# Editing a minibinder against a streptococcal ASCH protein

Target, an ASCH protein from the Streptococcus anginosus group (possibly one domain of it): MNLIELSGKYPRAEVWAHPDEFPNLYDLTLRGVKQATSSWFEEYEKDKESLPKVGEVSIMLDRMENPSRALVMVTKEVLVRPFHQVTAEEAFLEGEGNRSLRDWQTIFGDYWRKTLPEEGLEF

Starting binder, 66 residues: MSSRERASSLELDPDDDGGLDVSLIIDEDDDIEEAARILAIVREVLEANGYPVKRQQLIIRRSSLN

Backbone model:
């Protein structure tokens, strides 16, 4: 399905970026190394937001402050699963660190252990 | 790190001529000049991917008392 067909089906989209503290994630995505991104499900419930839908389009900026580049992003798959059920294939597609499941668990576990309590949530 | 920060809402509407009408939706207290720059970036990336942008606009949401 091309972009015009997708926009006719899902006319609402969003413009977003990864936090500016992680500037390398845009380039990983541009190079095709990062093909997935993970978020904590309960944050959607807390913020009263719906999950992304397959076929939805978004525009990913290279940064929040003073952006200069962007990518067209299309949601191909949405998976909801417990942290410990993320697979090695999913971790590889996320493309962060050394792309192994063990490194994914370290990176994201450390991140969520720090950030979720700041929002009143538990890891 | 996979957190996302939302900058703005976007509407992409196909037109009858095979292009897109693009609307960037901002709040009334947002920086209009920055929004215009973001809209230009959005247009550029869409055109680079082969989708002509026929019209573009900023839409400002306002709170009002009723």
């Amino acid at each position: 399905m091309n972009l015009i067909e997708l926009s006719g089906k899902y006319p609402r989209a969003e413009v977003w970026a990864h936090p500016d503290e992680f500037p390398n994630l845009y380039d990983l995505t541009l190079r095709g190394v990062k093909q997935a991104t993970s978020s904590w499900f309960e944050e959607y419930e807390k913020d009263k937001e719906s999950l992304p839908k397959v076929g939805e389009v978004s525009i990913m900026l290279d940064r929040m402050e003073n952006p200069s580049r962007a990518l067209v992003m299309v949601t191909k798959e949405v998976l909801v699963r417990p942290f410990h059920q993320v697979t090695a294939e999913e971790a590889f597609l996320e493309g962060e660190g050394n792309r192994s499941l063990r490194d994914w668990q370290t990176i994201f576990g450390d991140y969520w252990r720090k950030t979720l309590p700041e929002e009143g949530l538990e890891f | 790190m996979s957190s996302r920060e939302r900058a703005s809402s976007l509407e992409l509407d196909p037109d009858d001529d095979g292009g897109l009408d693009v609307s960037l939706i901002i709040d009334e207290d947002d920086d209009i000049e920055e929004a215009a720059r973001i809209l230009a970036i959005v247009r550029e990336v869409l055109e680079a991917n082969g989708y002509p942008v026929k019209r573009q606009q900023l839409i400002i949401r306002r709170s009002s008392l009723n």

The binder's first strand pairs with the target's backbone around A13 to A17. Its N-terminal loop reaches toward target F22 and F108, while its helix rests against target I59 and P67 to V72. All structures and outcomes here are computed predictions, not measurements.

## Trial 1

Q: Binder A7 pairs with the backbone of target V15 and touches V15 and M64. How does A7L compare with the starting design?

A: It probably binds better and becomes the parent, the design that receives the next edit. L7 keeps the backbone bond and contacts target W16, L61 and M64. The larger side chain likely covers more of this hydrophobic patch.

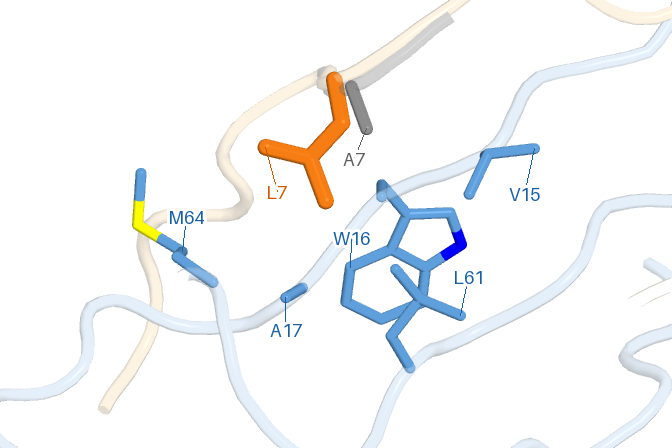
A7L near target V15, W16, L61 and M64, with the old side chain gray, the new one orange and target residues blue. In every panel, a dashed line is a polar contact in that particular model; the text counts only contacts that most of the models share.

## Trial 2

Q: Binder P14 lies against target I4, S7 and G8. Is P14M a gain, a loss or neutral for binding?

A: A predicted gain, and it is carried forward. M14 touches target L6 and S7 and forms a backbone hydrogen bond with G8. Methionine supplies the backbone NH that proline lacks, which may extend the pairing while its side chain packs alongside.

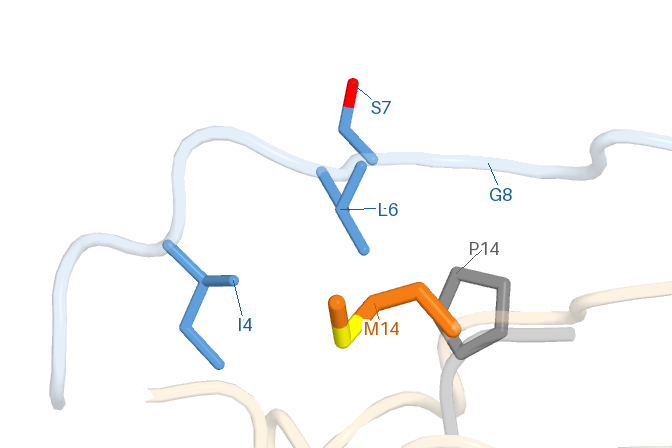
P14M beside target I4, L6, S7 and G8.

## Trial 3

Q: Binder S8 pairs with target V15, D13 touches target K9, and M14 meets target L6 to G8. Does S8F+D13E+M14F reduce the binder's hold?

A: No, the predicted hold becomes firmer, and this is the new parent. F8 keeps the backbone bond, E13 adds a salt bridge to target K9, and F14 adds contact with target Y10. Charge pairing and aromatic packing may both help, but no edit can be credited alone.

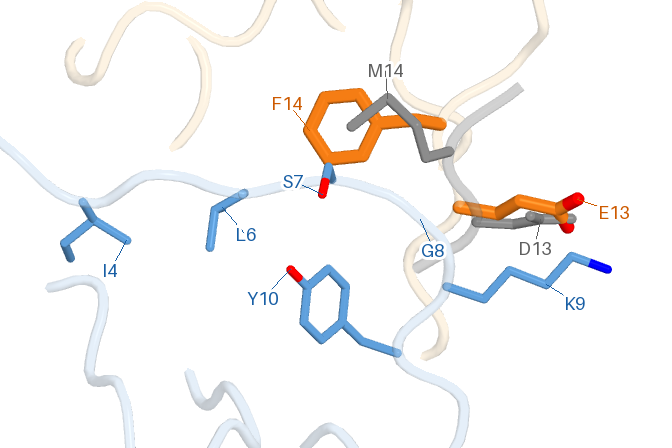
M14F and D13E with target I4 and L6 to Y10.

## Trial 4

Q: Binder R4, in the N-terminal loop, forms a salt bridge with target E14 and leans on W16. Is R4L good or bad for binding?

A: Bad; predicted binding drops sharply, and the parent stays. The binder is repositioned, with L4 bonding to the backbone of target Q35 and touching M73 and T75. Losing the charge pair may unsettle the original placement.

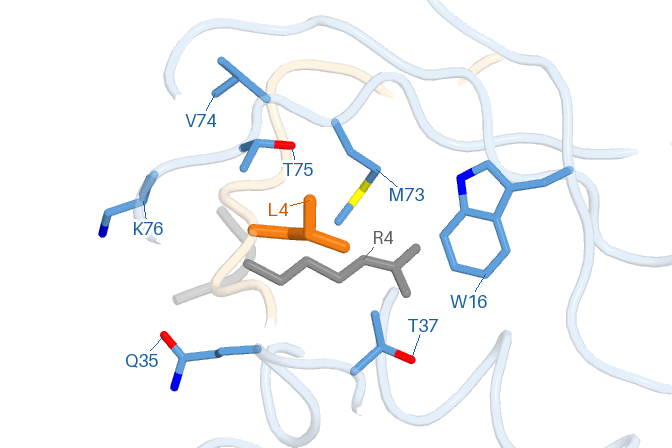
R4L near target Q35, M73 and T75, with the parent overlaid on the new pose.

## Trial 5

Q: Binder R6 forms a salt bridge with target E14, F8 pairs with target V15, and E11 touches target P11. Could R6I+F8R+E11Q give a tighter hold?

A: No, a far looser hold is predicted, and the edits are dropped. The binder shifts, and none of the new residues keeps steady contact. The lost salt bridge may contribute, though the effects cannot be separated.

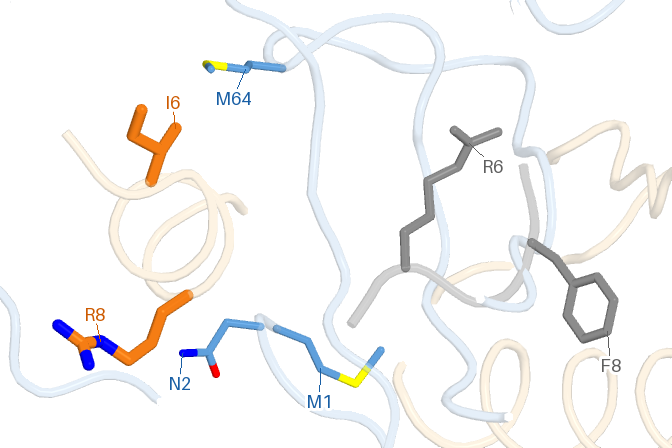
R6I and F8R with target M1, N2 and M64, the parent overlaid on the new pose.

## Trial 6

Q: Binder E5 pairs with target A17 and touches P19 and M64. Binder F14 meets target L6 to G8 and Y10, and binder Y51 bonds to target L6's backbone. How does E5M+F14W+Y51A compare with the parent?

A: It probably binds far worse and is discarded. In a changed pose, M5 lies by target Q35 to T37 and M73, W14 meets target P67, and A51 has no lasting contact. Disturbing both ends of the paired strand may be responsible.

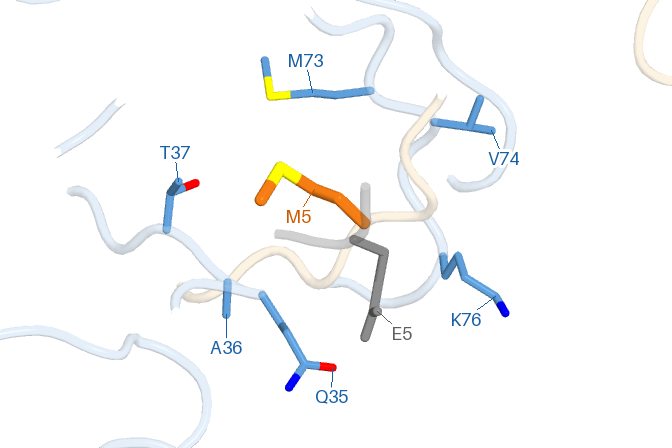
E5M near target Q35, A36, T37 and M73, with the parent overlaid on the new pose.

## Trial 7

Q: Binder E5 shares a backbone hydrogen bond with target A17 and touches P19 and M64. Is E5P a gain, a loss or neutral?

A: A large predicted loss, so the parent stays. P5 retains only the contact with target M64. Proline cannot donate a backbone hydrogen bond and fits strands poorly, which likely breaks the pairing here.

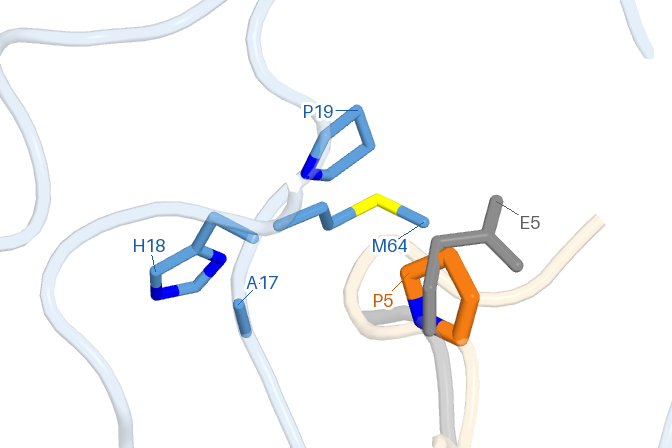
E5P beside target A17, H18, P19 and M64.

## Trial 8

Q: Binder R4 engages target E14 and W16. Does R4D reduce the binder's hold?

A: Yes, the predicted hold is greatly reduced, and R4 stays. The binder moves, placing D4 against target Q35, M73 and T75. In the original pose, aspartate would probably repel target E14.

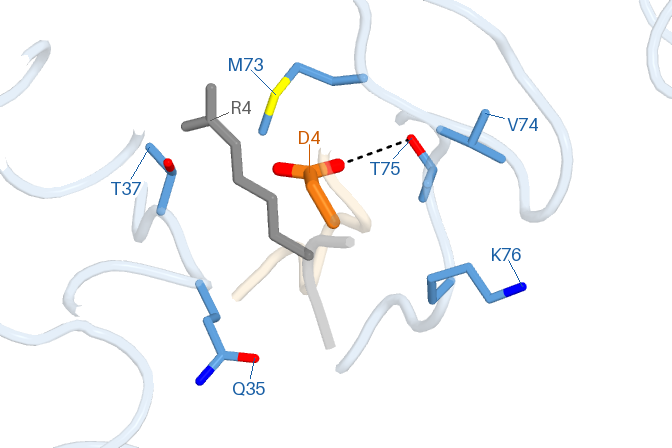
R4D near target Q35, M73 and T75, with the parent overlaid on the new pose.

## Trial 9

Q: Binder L10, mid-strand, pairs with target A13 and nestles against A13 to V15. Is L10E good or bad for binding?

A: Bad; predicted binding drops, and the edit is set aside. The pose changes, leaving E10 without a steady partner. A carboxylate likely suits neither the nonpolar target A13 and V15 nor the acidic E14.

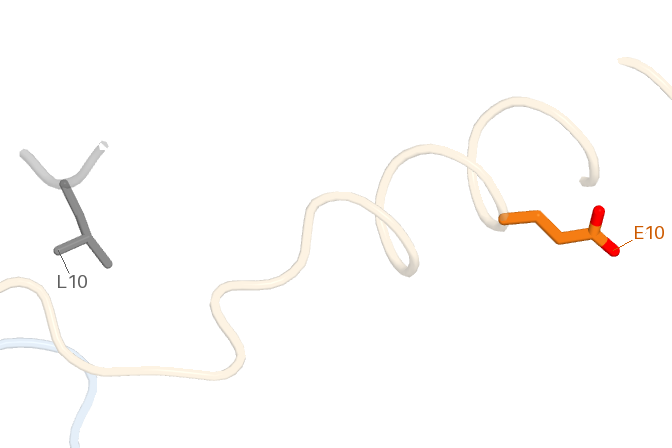
L10E with the parent overlaid on the new pose and no target residue near enough to draw.

## Trial 10

Q: Binder E5 pairs with target A17, D21 in the second strand has no steady contact, and I41 in the helix touches target P67 and S68. Could E5P+D21T+I41A tighten the hold?

A: No, the modelled hold is much looser, and the parent remains. In a different pose, P5 touches target Q35, while T21 and A41 lack stable contacts. E5P did badly alone and may suffice to explain this.

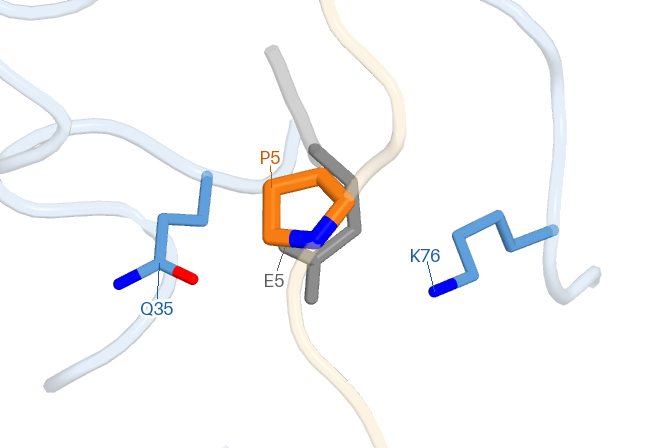
E5P near target Q35 and K76, with the parent overlaid on the new pose.

## Trial 11

Q: Binder S2 hydrogen-bonds with target W112 and the S38 backbone, and touches S39. How does S2W compare with the parent?

A: It probably binds much worse and is not kept. The binder relocates, with W2 against target A36, E77, L79, E90 and L93. The rigid, bulky ring may not fit where serine sits.

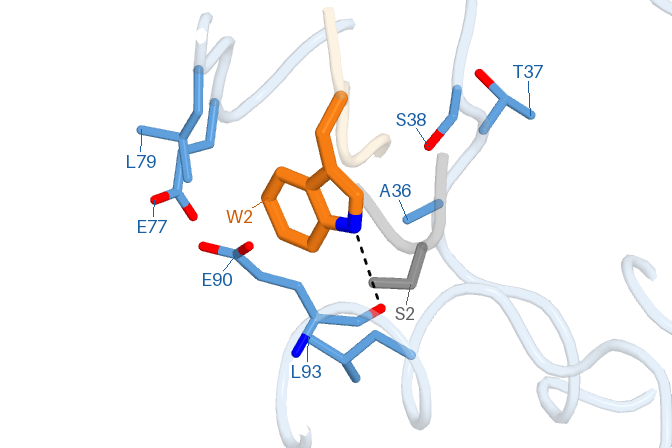
S2W among target A36, E77, L79, E90 and L93, with the parent overlaid on the new pose.

## Trial 12

Q: Binder F14 pairs with target G8 and rests on L6, S7 and Y10. Is F14L a gain, a loss or neutral?

A: A predicted loss, so F14 stays. L14 keeps only the backbone bond, and the salt bridges from binder R6 and E13 also disappear. Leucine may lack the reach to cover this patch.

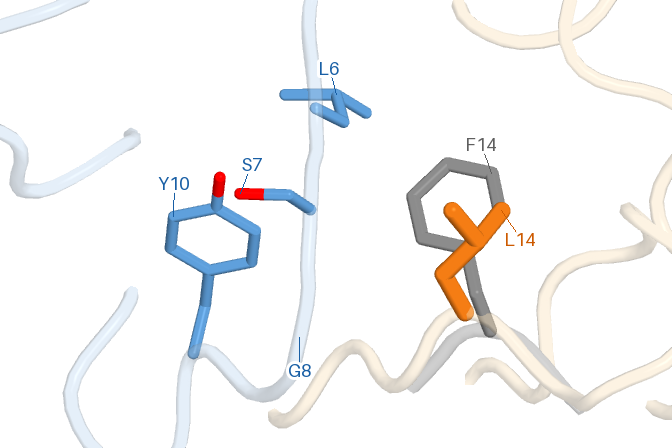
F14L beside target L6, S7, G8 and Y10.

## Trial 13

Q: Binder S2 contacts target S38, S39 and W112. Does S2R reduce the binder's hold?

A: No, the predicted hold is about the same, and the parent is retained. R2 touches target F22 and Y111 and forms a salt bridge with E96. The flexible side chain seems to trade the old contacts for comparable ones.

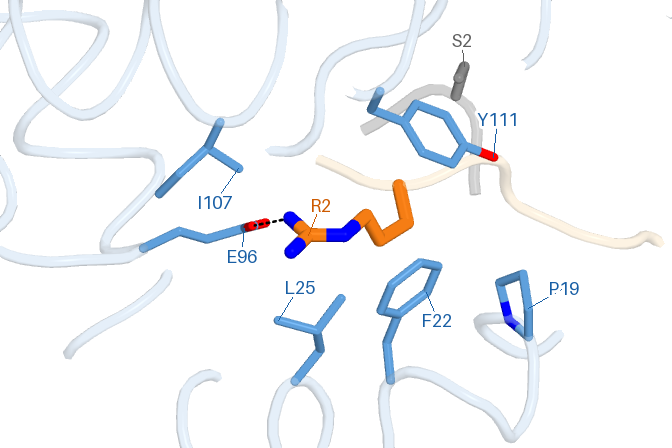
S2R near target F22, E96 and Y111, with the parent overlaid on the new pose.

## Trial 14

Q: Binder R4 pairs its charge with target E14 and touches W16. Is R4N good or bad for binding?

A: Bad; computed binding falls steeply, and the edit is dropped. The displaced binder sets N4 against target Q35 and M73 to T75. A short, neutral polar group apparently cannot replace arginine.

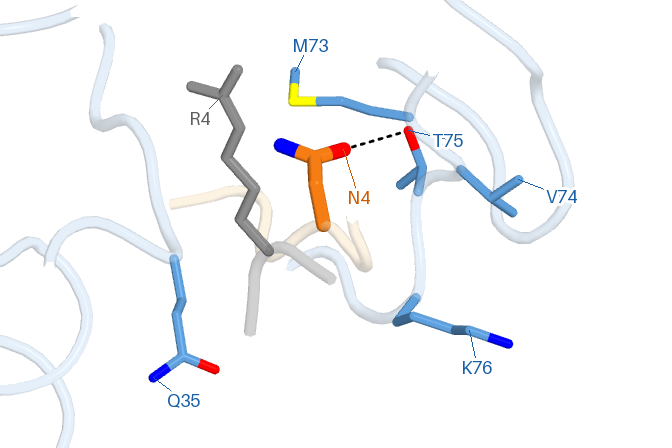
R4N near target Q35, M73, V74 and T75, with the parent overlaid on the new pose.

## Trial 15

Q: Binder L10 lies against target A13 to V15. Could L10Q give a tighter hold?

A: No, a far looser hold is expected, and L10 stays. The variant cannot be placed reliably, so its contacts offer no explanation. Together with L10E, it suggests a need for a nonpolar side chain.

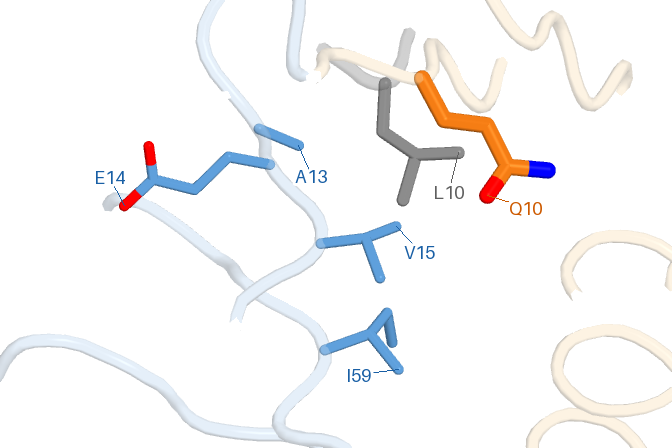
L10Q overlaid on the parent's pose beside target A13, E14, V15 and I59.

## Trial 16

Q: Binder R4 contacts target E14 and W16. How does R4F compare with the parent?

A: It probably binds far worse, and the parent stands. In an altered pose, F4 meets target T29, K34 to A36 and M73. Aromatic bulk seems no substitute for the positive charge.

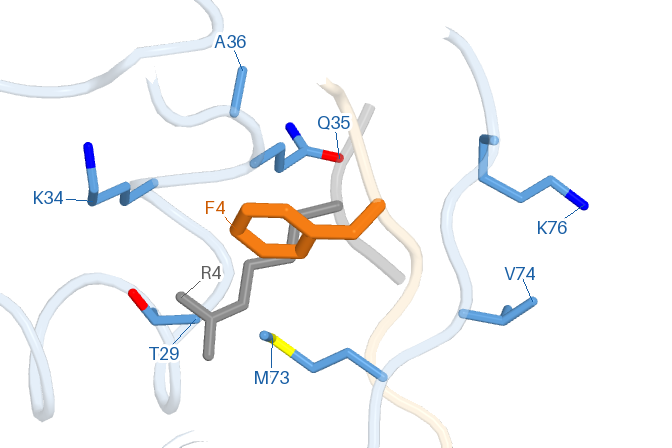
R4F near target T29, K34, Q35, A36 and M73, with the parent overlaid on the new pose.

## What the predictions favor

The best design carries A7L+S8F+D13E+P14F and is predicted to bind far better than the start, with a confidently modelled interface: MSSRERLFSLELEFDDDGGLDVSLIIDEDDDIEEAARILAIVREVLEANGYPVKRQQLIIRRSSLN

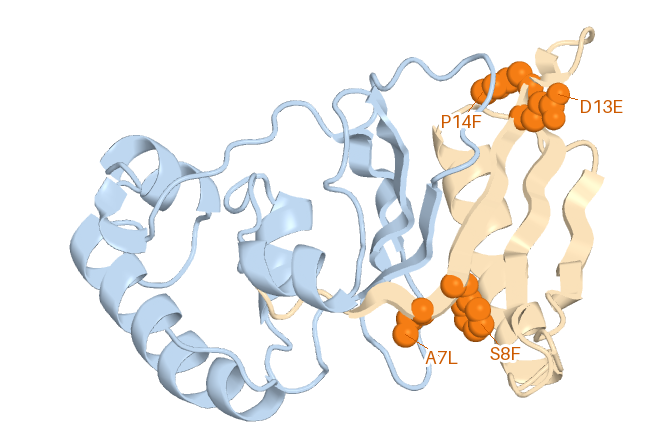
The final complex, with the target pale blue, the binder pale orange and side chains changed from the start as orange spheres.

The predictions favor a binder strand paired along target G8 to A17, supported by hydrophobic helix residues I38, I41, V42 and V45. Leucine is preferred to alanine at binder position 7, although only its backbone bond persists in the final model. At position 14, methionine beats proline and phenylalanine beats leucine, suggesting a need for both backbone pairing and hydrophobic reach. Binder F8 and E13 are never tested alone.

Binder position 4 favors arginine, which joins binder R6 in pairing with target E14. Position 10 favors nonpolar leucine, and position 2 accepts serine or arginine. The predictions argue against proline at 5 or 14, polar side chains at 10, tryptophan at 2, and removing the positive charge at 4.